Mutations in an antibody Fv modelled against acylphosphatase

The target was acylphosphatase from Alphaproteobacteria: MSSADHGSVRVRISGRVQGVGFRAWTEREAQLRNLSGWVMNTPGGDVEALFAGPADRVEDMLAACGKGPRLASVKTVEVIGTGEESPEPFTIRAK

The starting Fv, numbered sequentially along its heavy (H:) and light (L:) chains, was: VH: QVQLQQSGPRLVRPSQTLSLTCAISGDSISKSGMNVNWIRQSPSRGLEWLGYTYYENSQYNDYAVSVKSRITVNPDTSRNQFTLQLNSVTPEDTALYYCARLSLLSDRSYWGQGTLVTVSS VL: QSALTQPASVSGSPGQSITISCTGTSSDIEKTDLVSWYQQHPDKAPKVLLYYVSKRASGVSSRFSGSKSGNTASLTISGLQAEDQADYHCSSIPVAFIWVFGGGTKLTVL

A model of the two together, with the target as the first chain:
Amino acid sequence: MSSADHGSVRVRISGRVQGVGFRAWTEREAQLRNLSGWVMNTPGGDVEALFAGPADRVEDMLAACGKGPRLASVKTVEVIGTGEESPEPFTIRAK
Amino acid sequence: QVQLQQSGPRLVRPSQTLSLTCAISGDSISKSGMNVNWIRQSPSRGLEWLGYTYYENSQYNDYAVSVKSRITVNPDTSRNQFTLQLNSVTPEDTALYYCARLSLLSDRSYWGQGTLVTVSS
Amino acid sequence: QSALTQPASVSGSPGQSITISCTGTSSDIEKTDLVSWYQQHPDKAPKVLLYYVSKRASGVSSRFSGSKSGNTASLTISGLQAEDQADYHCSSIPVAFIWVFGGGTKLTVL
Repeated sequence: MSSADHGSVRVRISGRVQGVGFRAWTEREAQLRNLSGWVMNTPGGDVEALFAGPADRVEDMLAACGKGPRLASVKTVEVIGTGEESPEPFTIRAK
Repeated sequence: QVQLQQSGPRLVRPSQTLSLTCAISGDSISKSGMNVNWIRQSPSRGLEWLGYTYYENSQYNDYAVSVKSRITVNPDTSRNQFTLQLNSVTPEDTALYYCARLSLLSDRSYWGQGTLVTVSS
Repeated sequence: QSALTQPASVSGSPGQSITISCTGTSSDIEKTDLVSWYQQHPDKAPKVLLYYVSKRASGVSSRFSGSKSGNTASLTISGLQAEDQADYHCSSIPVAFIWVFGGGTKLTVL
């Protein structure tokens, strides 16, 4: 498959998104989509994540983030970076 | 291949509701991650994004501030279509209206043919 | 008003090169590569030319190229041809699934 369809997007996810299982949910959903990257909580109460892989899978993951896990209430998924190199496997970051 | 077919009235009186339908072939609107954008175009404002809808067990919408109080988009999975409603129209809502499935990260984008809607008495 | 600023019009002669600018905020342009350019001929829907700042869509001539510097993205058309006469729109995606468009640029080929 052409690498022209590869994407890498870093996002800041705001709303009621900490303390609701968001990071574990994100890791599971990213792994199901065979995505690389990471997810972490931020000091300001947001979640930050990097998703990398086939463009369609990344876009599907971003749409899923708009809903989040059952207990989350997502306000925005802000794009704060693109094109970053992504570590494998998808991980939860402490910092 | 995905195609978007638009339909709806071309003349609407002020204060009425503009209703436009976007029927999709080649893919299901019930599919996770399926999305549609509504975009209108006028000489004075150029292309103007109005809203985004995706469907995944339940509808999720995000609308432009300029129309947020007057706009809704509803899916109809049995007919594989979305319907836009814009309430309380004025002549400033006269525009060429598009529905489009746009990609964030690729060149895949599908546009309807456009519907020119005139709002006048 | 448009969130992205484009010149209202640009002109050039056949064979020349022209550049159309698209300026936004840091979140619109500088921090991301989710910038696209669309070509629109009269009575037609917009057609994607470039995405990801500089990647050409399938079937688009190498005469079309894109770049960005700071808060400004640029579309360059080299070897202008009569059929390049059209409207050109830029867009960016500062929030997932929210498209921000420029006001459009009318290119006249003289």

Binding was never measured, and all structures and effects described here came from a structure prediction model.

The first variant combined L:T32->N with L:A96->V and was predicted to leave binding about the same. L:V96 kept the alanine's main-chain hydrogen bond and packing with target V77 and also reached target L62, while L:N32 only grazed target V79. Elsewhere, L:Y51 gained a hydrogen bond to target D5. These additions brought no net advantage, and the starting design remained the baseline.

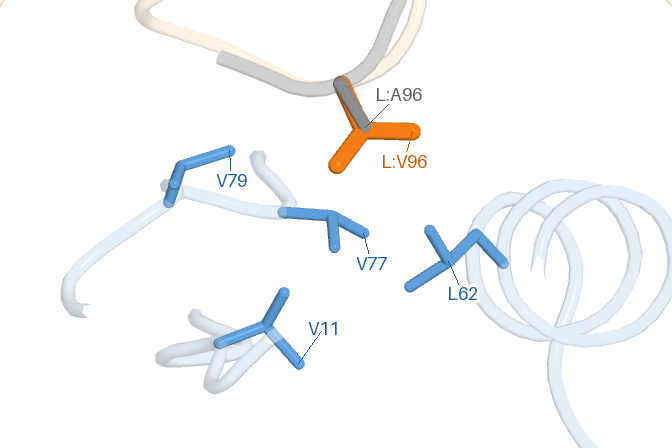
L:A96->V, with the old side chain in gray, the new one in orange, and target V11, L62, V77 and V79 in blue. The close-ups each come from a single predicted structure, whose polar contacts are dashed; the text counts only contacts that most of the models share.

H:L105->F with H:R108->K was predicted to diminish binding. In CDR-H3, H:L105 had rested on a largely nonpolar patch of target V9, A55, V58 and E59. Phenylalanine kept these contacts and added target G7 and L62, whereas H:K108 lost the arginine's salt bridges to target D5 and D56. The ring may have fitted less well despite touching more residues, but the two mutations were not separated.

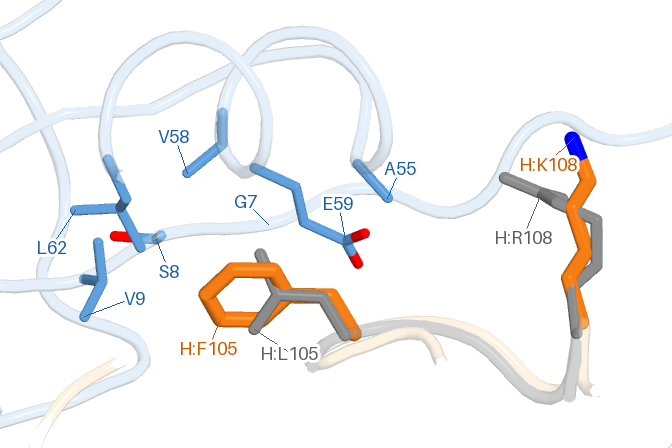
H:L105->F and H:R108->K with target G7, V9, A55, V58, E59 and L62.

Pairing H:S58->K with L:L34->Y sharply diminished predicted binding. L:Y34 lay against target V79 and T82 as the leucine had, but the main-chain hydrogen bond from L:P94 to target V79 disappeared, possibly because the larger ring shifted the light chain against this strand. H:K58 lost a faint contact with target K67. New contacts from H:Y54 to target D60 and H:E56 to target R33 did not compensate.

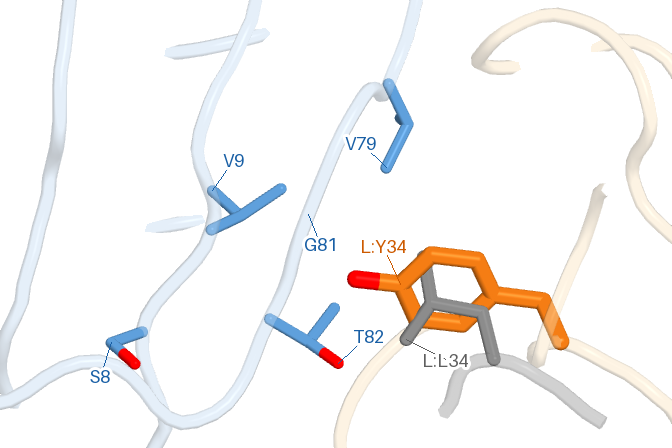
L:L34->Y beside target V9, V79, G81 and T82.

The variant carrying H:Y54->D and L:I93->W was predicted to diminish binding. The aspartate gave up the tyrosine's marginal contact with target A63, while the tryptophan packed against target L62 and V79, more extensively than isoleucine had. The contacts alone did not explain the decline; a new charge near the target helix or excess bulk in CDR-L3 could have contributed.

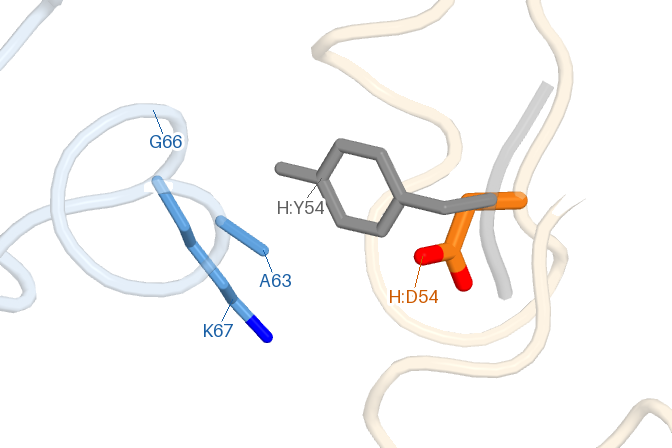
H:Y54->D near target A63, G66 and K67.

Predicted binding was essentially unchanged by H:Y60->K and H:R108->D. H:K60 retained the tyrosine's contact with target G66 and extended to K67. H:D108 exchanged the salt bridges to target D5 and D56 for hydrogen bonds to the backbone of target M1 and S2, along with packing on M1. The salt bridges therefore appeared replaceable, although neither mutation was kept.

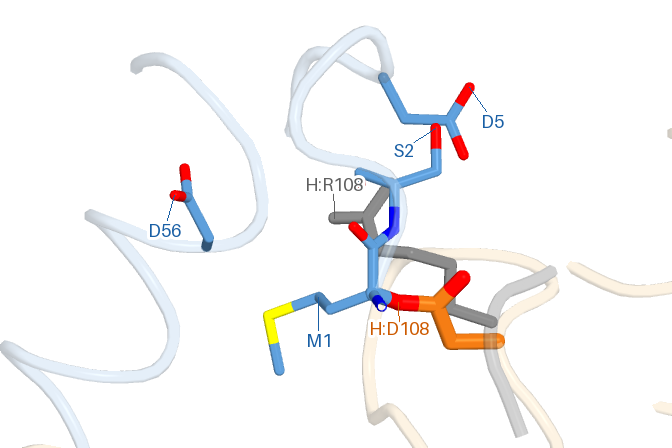
H:R108->D with target M1, S2, D5 and D56.

The adjacent mutations H:L104->I and H:L105->W were predicted to diminish binding greatly. Both leucines had packed against target E59 and hydrogen-bonded to it through their backbones. The variant could not be placed reliably on the target, so its contacts were unknown. A side chain branched close to the backbone, a bulky indole, or both may have disturbed the fit around that glutamate.

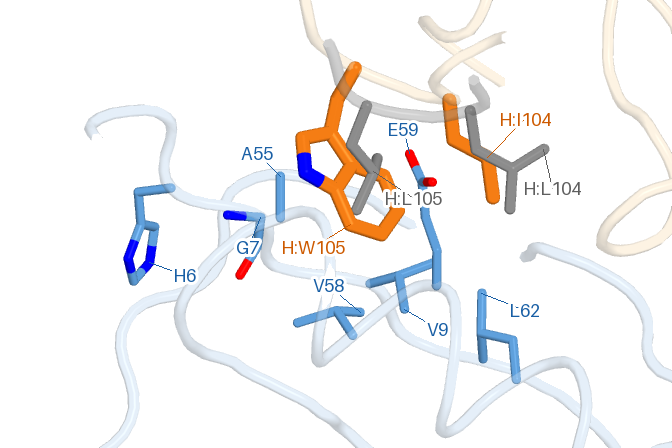
H:L104->I and H:L105->W with target V9, A55, V58, E59 and L62.

L:K31->T together with L:K55->M diminished predicted binding. Both positions were peripheral before and after mutation, with the first brushing target I80 and G81 and the second target S3. H:E56 gained a salt bridge to target R33. Removing two positive charges might have mattered against a site rich in acidic residues, but the direct contacts offered no explanation.

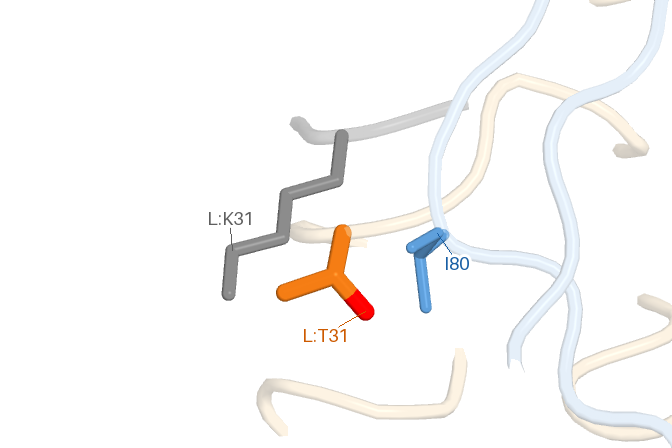
L:K31->T next to target I80.

Combining H:S103->N, H:R108->S and L:F97->V was predicted to diminish binding severely, and no dependable pose emerged. In the baseline, H:S103 hydrogen-bonded to target E59, H:R108 paired with target D5 and D56, and L:F97 covered target E59, L62 and A63. Valine was probably too small to span that helical surface, although the loss could not be assigned to any one mutation.

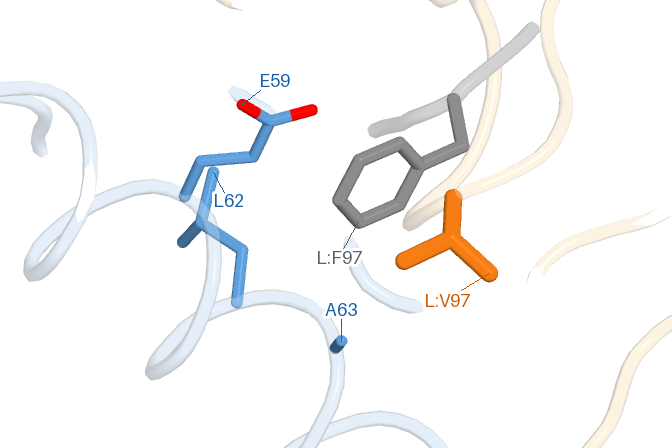
L:F97->V with target E59, L62 and A63.

With H:S32->Y and H:L105->Y, predicted binding was strongly diminished. H:Y32 stayed at the fringe of target D60, like the serine. H:Y105 touched target G7, A55 and V58 but lost the leucine's packing on V9 and E59 and its backbone hydrogen bond to E59. This suggested that a long aromatic side chain with a polar tip sat poorly in the patch.

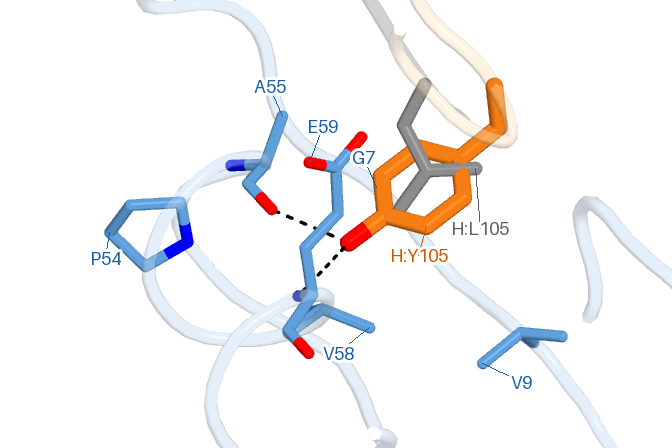
H:L105->Y among target G7, V9, A55, V58 and E59.

H:R108->K with L:K31->V was predicted to boost binding. H:K108 again made no stable target contact, so the arginine's salt bridges were evidently dispensable. L:V31 lightly contacted the target strand from V79 to T82, where lysine had reached only I80 and G81. A compact nonpolar residue may have suited that strand, though such faint contacts explained little. The result also pointed to H:L105->F as the likelier liability in the earlier variant containing H:K108. Both H:K108 and L:V31 were carried into the new baseline.

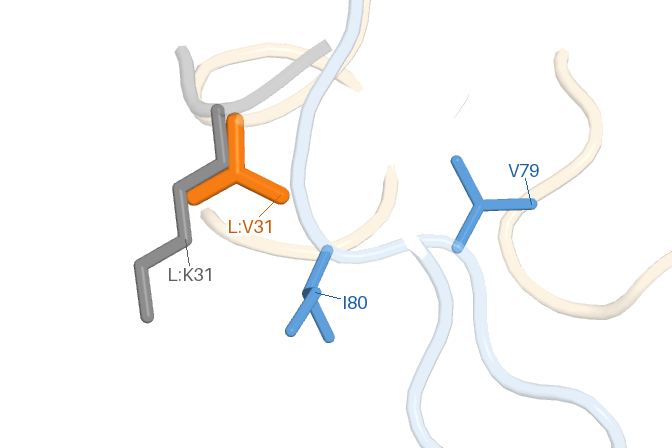
L:K31->V beside target V79 and I80.

Against this baseline, H:S106->K and L:V95->W were predicted to diminish binding markedly. H:S106 had rested on target D5; the lysine instead met target A55 and formed a salt bridge with D56. L:W95 packed against target T76 and E78, replacing the valine's light contacts along T76 to V79. These apparently favorable interactions did not account for the loss, which may have reflected the cost of accommodating two larger side chains.

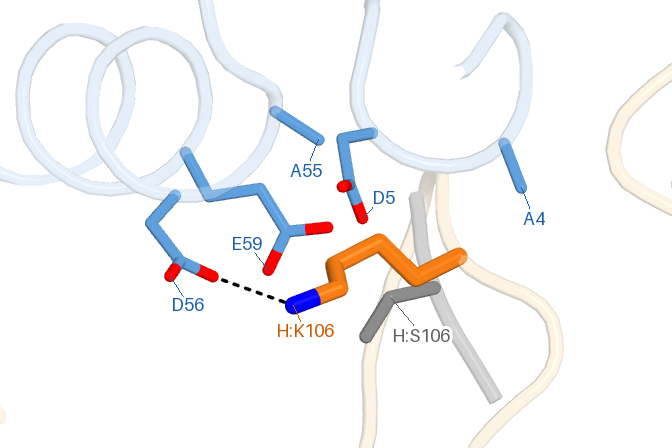
H:S106->K with target D5, A55, D56 and E59.

The variant carrying H:E56->Y, L:T32->N and L:I93->V was predicted to boost binding. H:Y56 traded the glutamate's salt bridge with target R33 for a hydrogen bond to target W25 and packing on W25, A64 and K67. Where threonine had made only glancing contact, L:N32 hydrogen-bonded to the backbone of target V79 and packed on V79, G81 and T82. L:V93, like isoleucine, only skimmed target V79.

Elsewhere, L:Y52 gained a hydrogen bond to the backbone of target G83 and L:K55 a salt bridge to target D5, while H:S58 lost its bond to target K67 and H:Y60 its packing on target G66. Closer engagement of the target strand was a plausible source of the gain. However, L:N32 had not formed its hydrogen bond in the first variant, so any benefit probably depended on its surroundings. All three mutations entered the baseline.

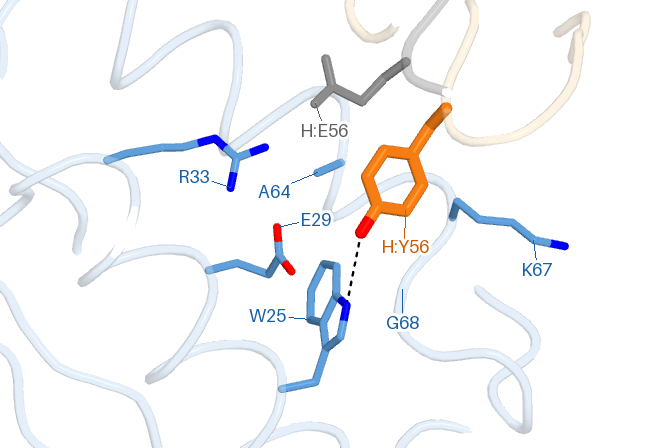
H:E56->Y with target W25, R33, A64 and K67.

Introducing H:I29->V and L:P94->Y diminished predicted binding. Neither H:I29 nor H:V29 made a lasting target contact. L:Y94 preserved the main-chain hydrogen bond with target V79 and added packing on E78. H:Y60 regained target G66, while H:Y56 lost target W25 and A64. Proline may have helped hold CDR-L3 in shape, although an indirect effect of H:V29 was not excluded.

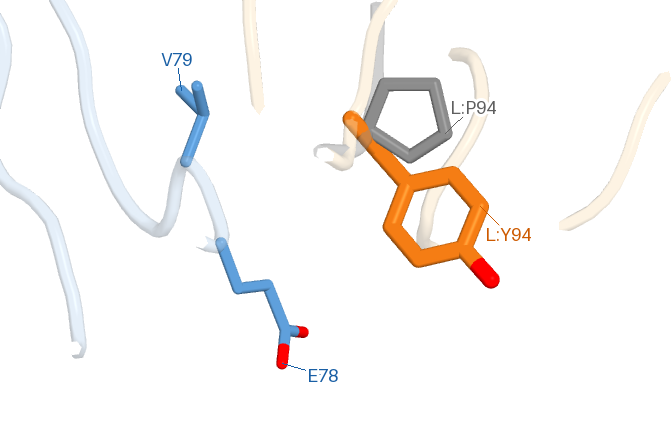
L:P94->Y beside target E78 and V79.

Three CDR-H3 mutations, H:L105->S, H:S106->H and H:K108->F, were together predicted to diminish binding greatly. H:S105 retained none of the leucine's contacts with target G7, V9, A55, V58 and E59. The Fv adopted a different pose, in which H:H106 hydrogen-bonded to target E29 in place of the serine's packing on D5. H:F108, like the lysine, had no stable partner. Loss of the leucine as a hydrophobic anchor was a likely cause.

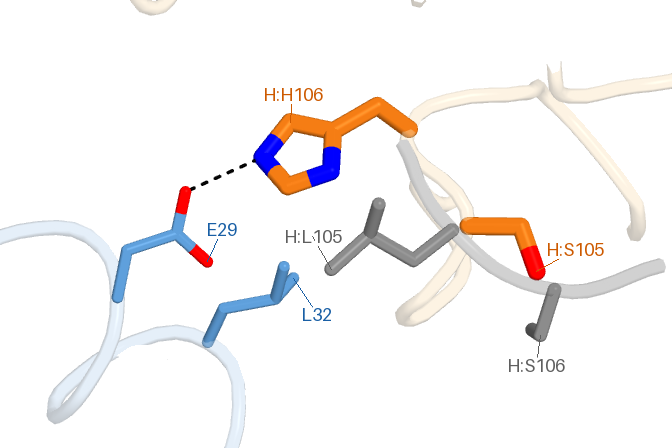
H:L105->S and H:S106->H with target E29 and L32, the old binder superimposed on the new pose.

Predicted binding was also heavily diminished by H:S103->T, L:L34->W and L:V93->P. The original residues had supplied a hydrogen bond to target E59, packing on target V79 and T82, and a slight contact with V79, respectively. The new complex was too uncertain to interpret. Branching beside the glutamate, bulk against the strand and a proline constraint in CDR-L3 were all possible causes.

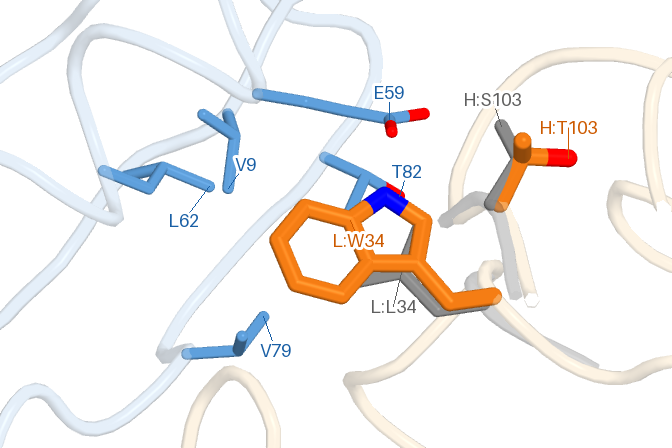
L:L34->W and H:S103->T with target V9, E59, L62, V79 and T82.

H:Y54->Q plus H:S103->N was predicted to diminish binding. H:Q54 kept only a faint contact with target A63, whereas tyrosine had also brushed G66 and K67. H:N103 lost the serine's hydrogen bond to target E59, and H:Y56 lost its contacts with target W25 and K67. The short serine hydroxyl may have met the glutamate in a geometry that the longer amide could not reproduce.

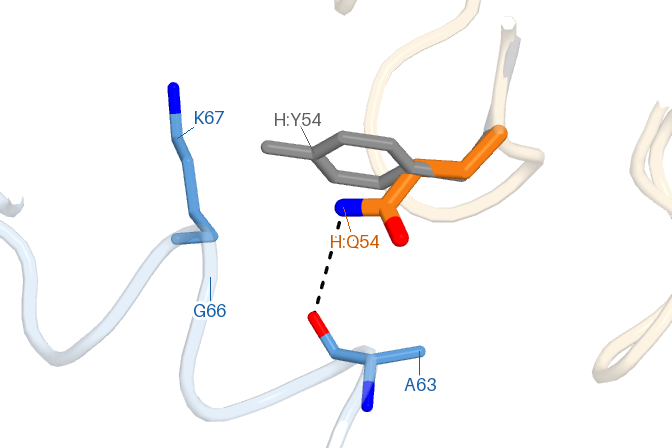
H:Y54->Q near target A63, G66 and K67.

H:Y54->F and H:Y56->S had little net effect on predicted binding. H:F54 packed on target A63, which tyrosine had only grazed. H:S56 lost the contacts with target W25, A64 and K67, and the salt bridge from L:K55 to target D5 also disappeared. Either the H:Y56 contacts mattered less than their extent suggested, or the phenylalanine offset their loss. The baseline was retained.

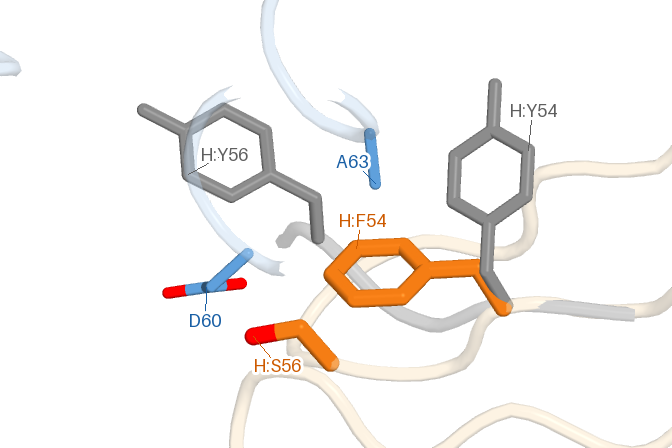
H:Y56->S and H:Y54->F with target D60 and A63, the old binder superimposed on the new pose.

The pairing of H:Y56->F with H:S103->Y was predicted to diminish binding. Lacking the hydroxyl, H:F56 made no hydrogen bond to target W25 and lay against R33 and A64. H:Y103 packed on target E59 without the serine's hydrogen bond. H:L105 lost its packing on target E59 and H:S106 on target D5, although H:D107 also escaped the like charge of D5. Because H:Y56 had proved replaceable, crowding around target E59 seemed the more likely cause.

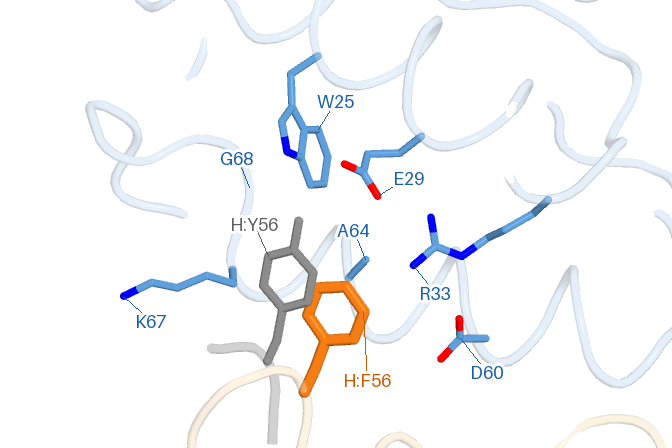
H:Y56->F with target W25, R33, A64 and K67.

The best design overall carried H:E56->Y, H:R108->K, L:K31->V, L:T32->N and L:I93->V. Together these mutations were predicted to boost binding greatly over the start, and the interface was modelled with confidence.

Its sequence was: VH: QVQLQQSGPRLVRPSQTLSLTCAISGDSISKSGMNVNWIRQSPSRGLEWLGYTYYYNSQYNDYAVSVKSRITVNPDTSRNQFTLQLNSVTPEDTALYYCARLSLLSDKSYWGQGTLVTVSS VL: QSALTQPASVSGSPGQSITISCTGTSSDIEVNDLVSWYQQHPDKAPKVLLYYVSKRASGVSSRFSGSKSGNTASLTISGLQAEDQADYHCSSVPVAFIWVFGGGTKLTVL

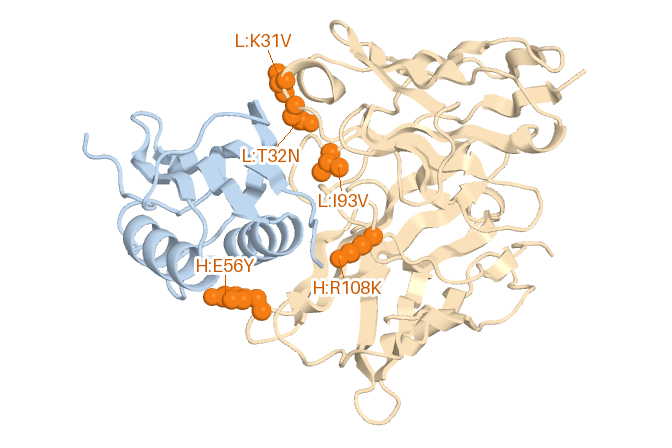
The whole final complex, with the target in pale blue, the binder in pale orange and side chains that differ from the start as orange spheres.

Overall, the predictions favored a binder that held both the target helix around E59 and the target strand from V77 to T82. At the helix, they favored a small hydroxyl side chain at H:S103 and the backbones of H:L104 and H:L105 as partners for target E59. A medium-sized aliphatic residue suited H:L105, against target V9, A55 and V58, and the ring of L:F97 covered target L62 and A63. Along the strand, they favored main-chain hydrogen bonds from L:P94, L:A96 and L:D33, compact nonpolar residues at L:V31, L:L34 and L:V93, and an amide at L:N32 able to reach the backbone of target V79. H:Y56 added contacts around target W25 but appeared replaceable, and the salt bridges of H:R108 were unnecessary.

The predictions disfavored every variant that replaced H:S103 or H:L105, and every one that put a large aromatic residue at light-chain positions 34, 93, 94 or 95, even when it added contacts. Because mutations were always made in groups, these preferences remained inferences. They pointed toward preserving the close fit around target E59 and refining the strand contacts with side chains of modest size.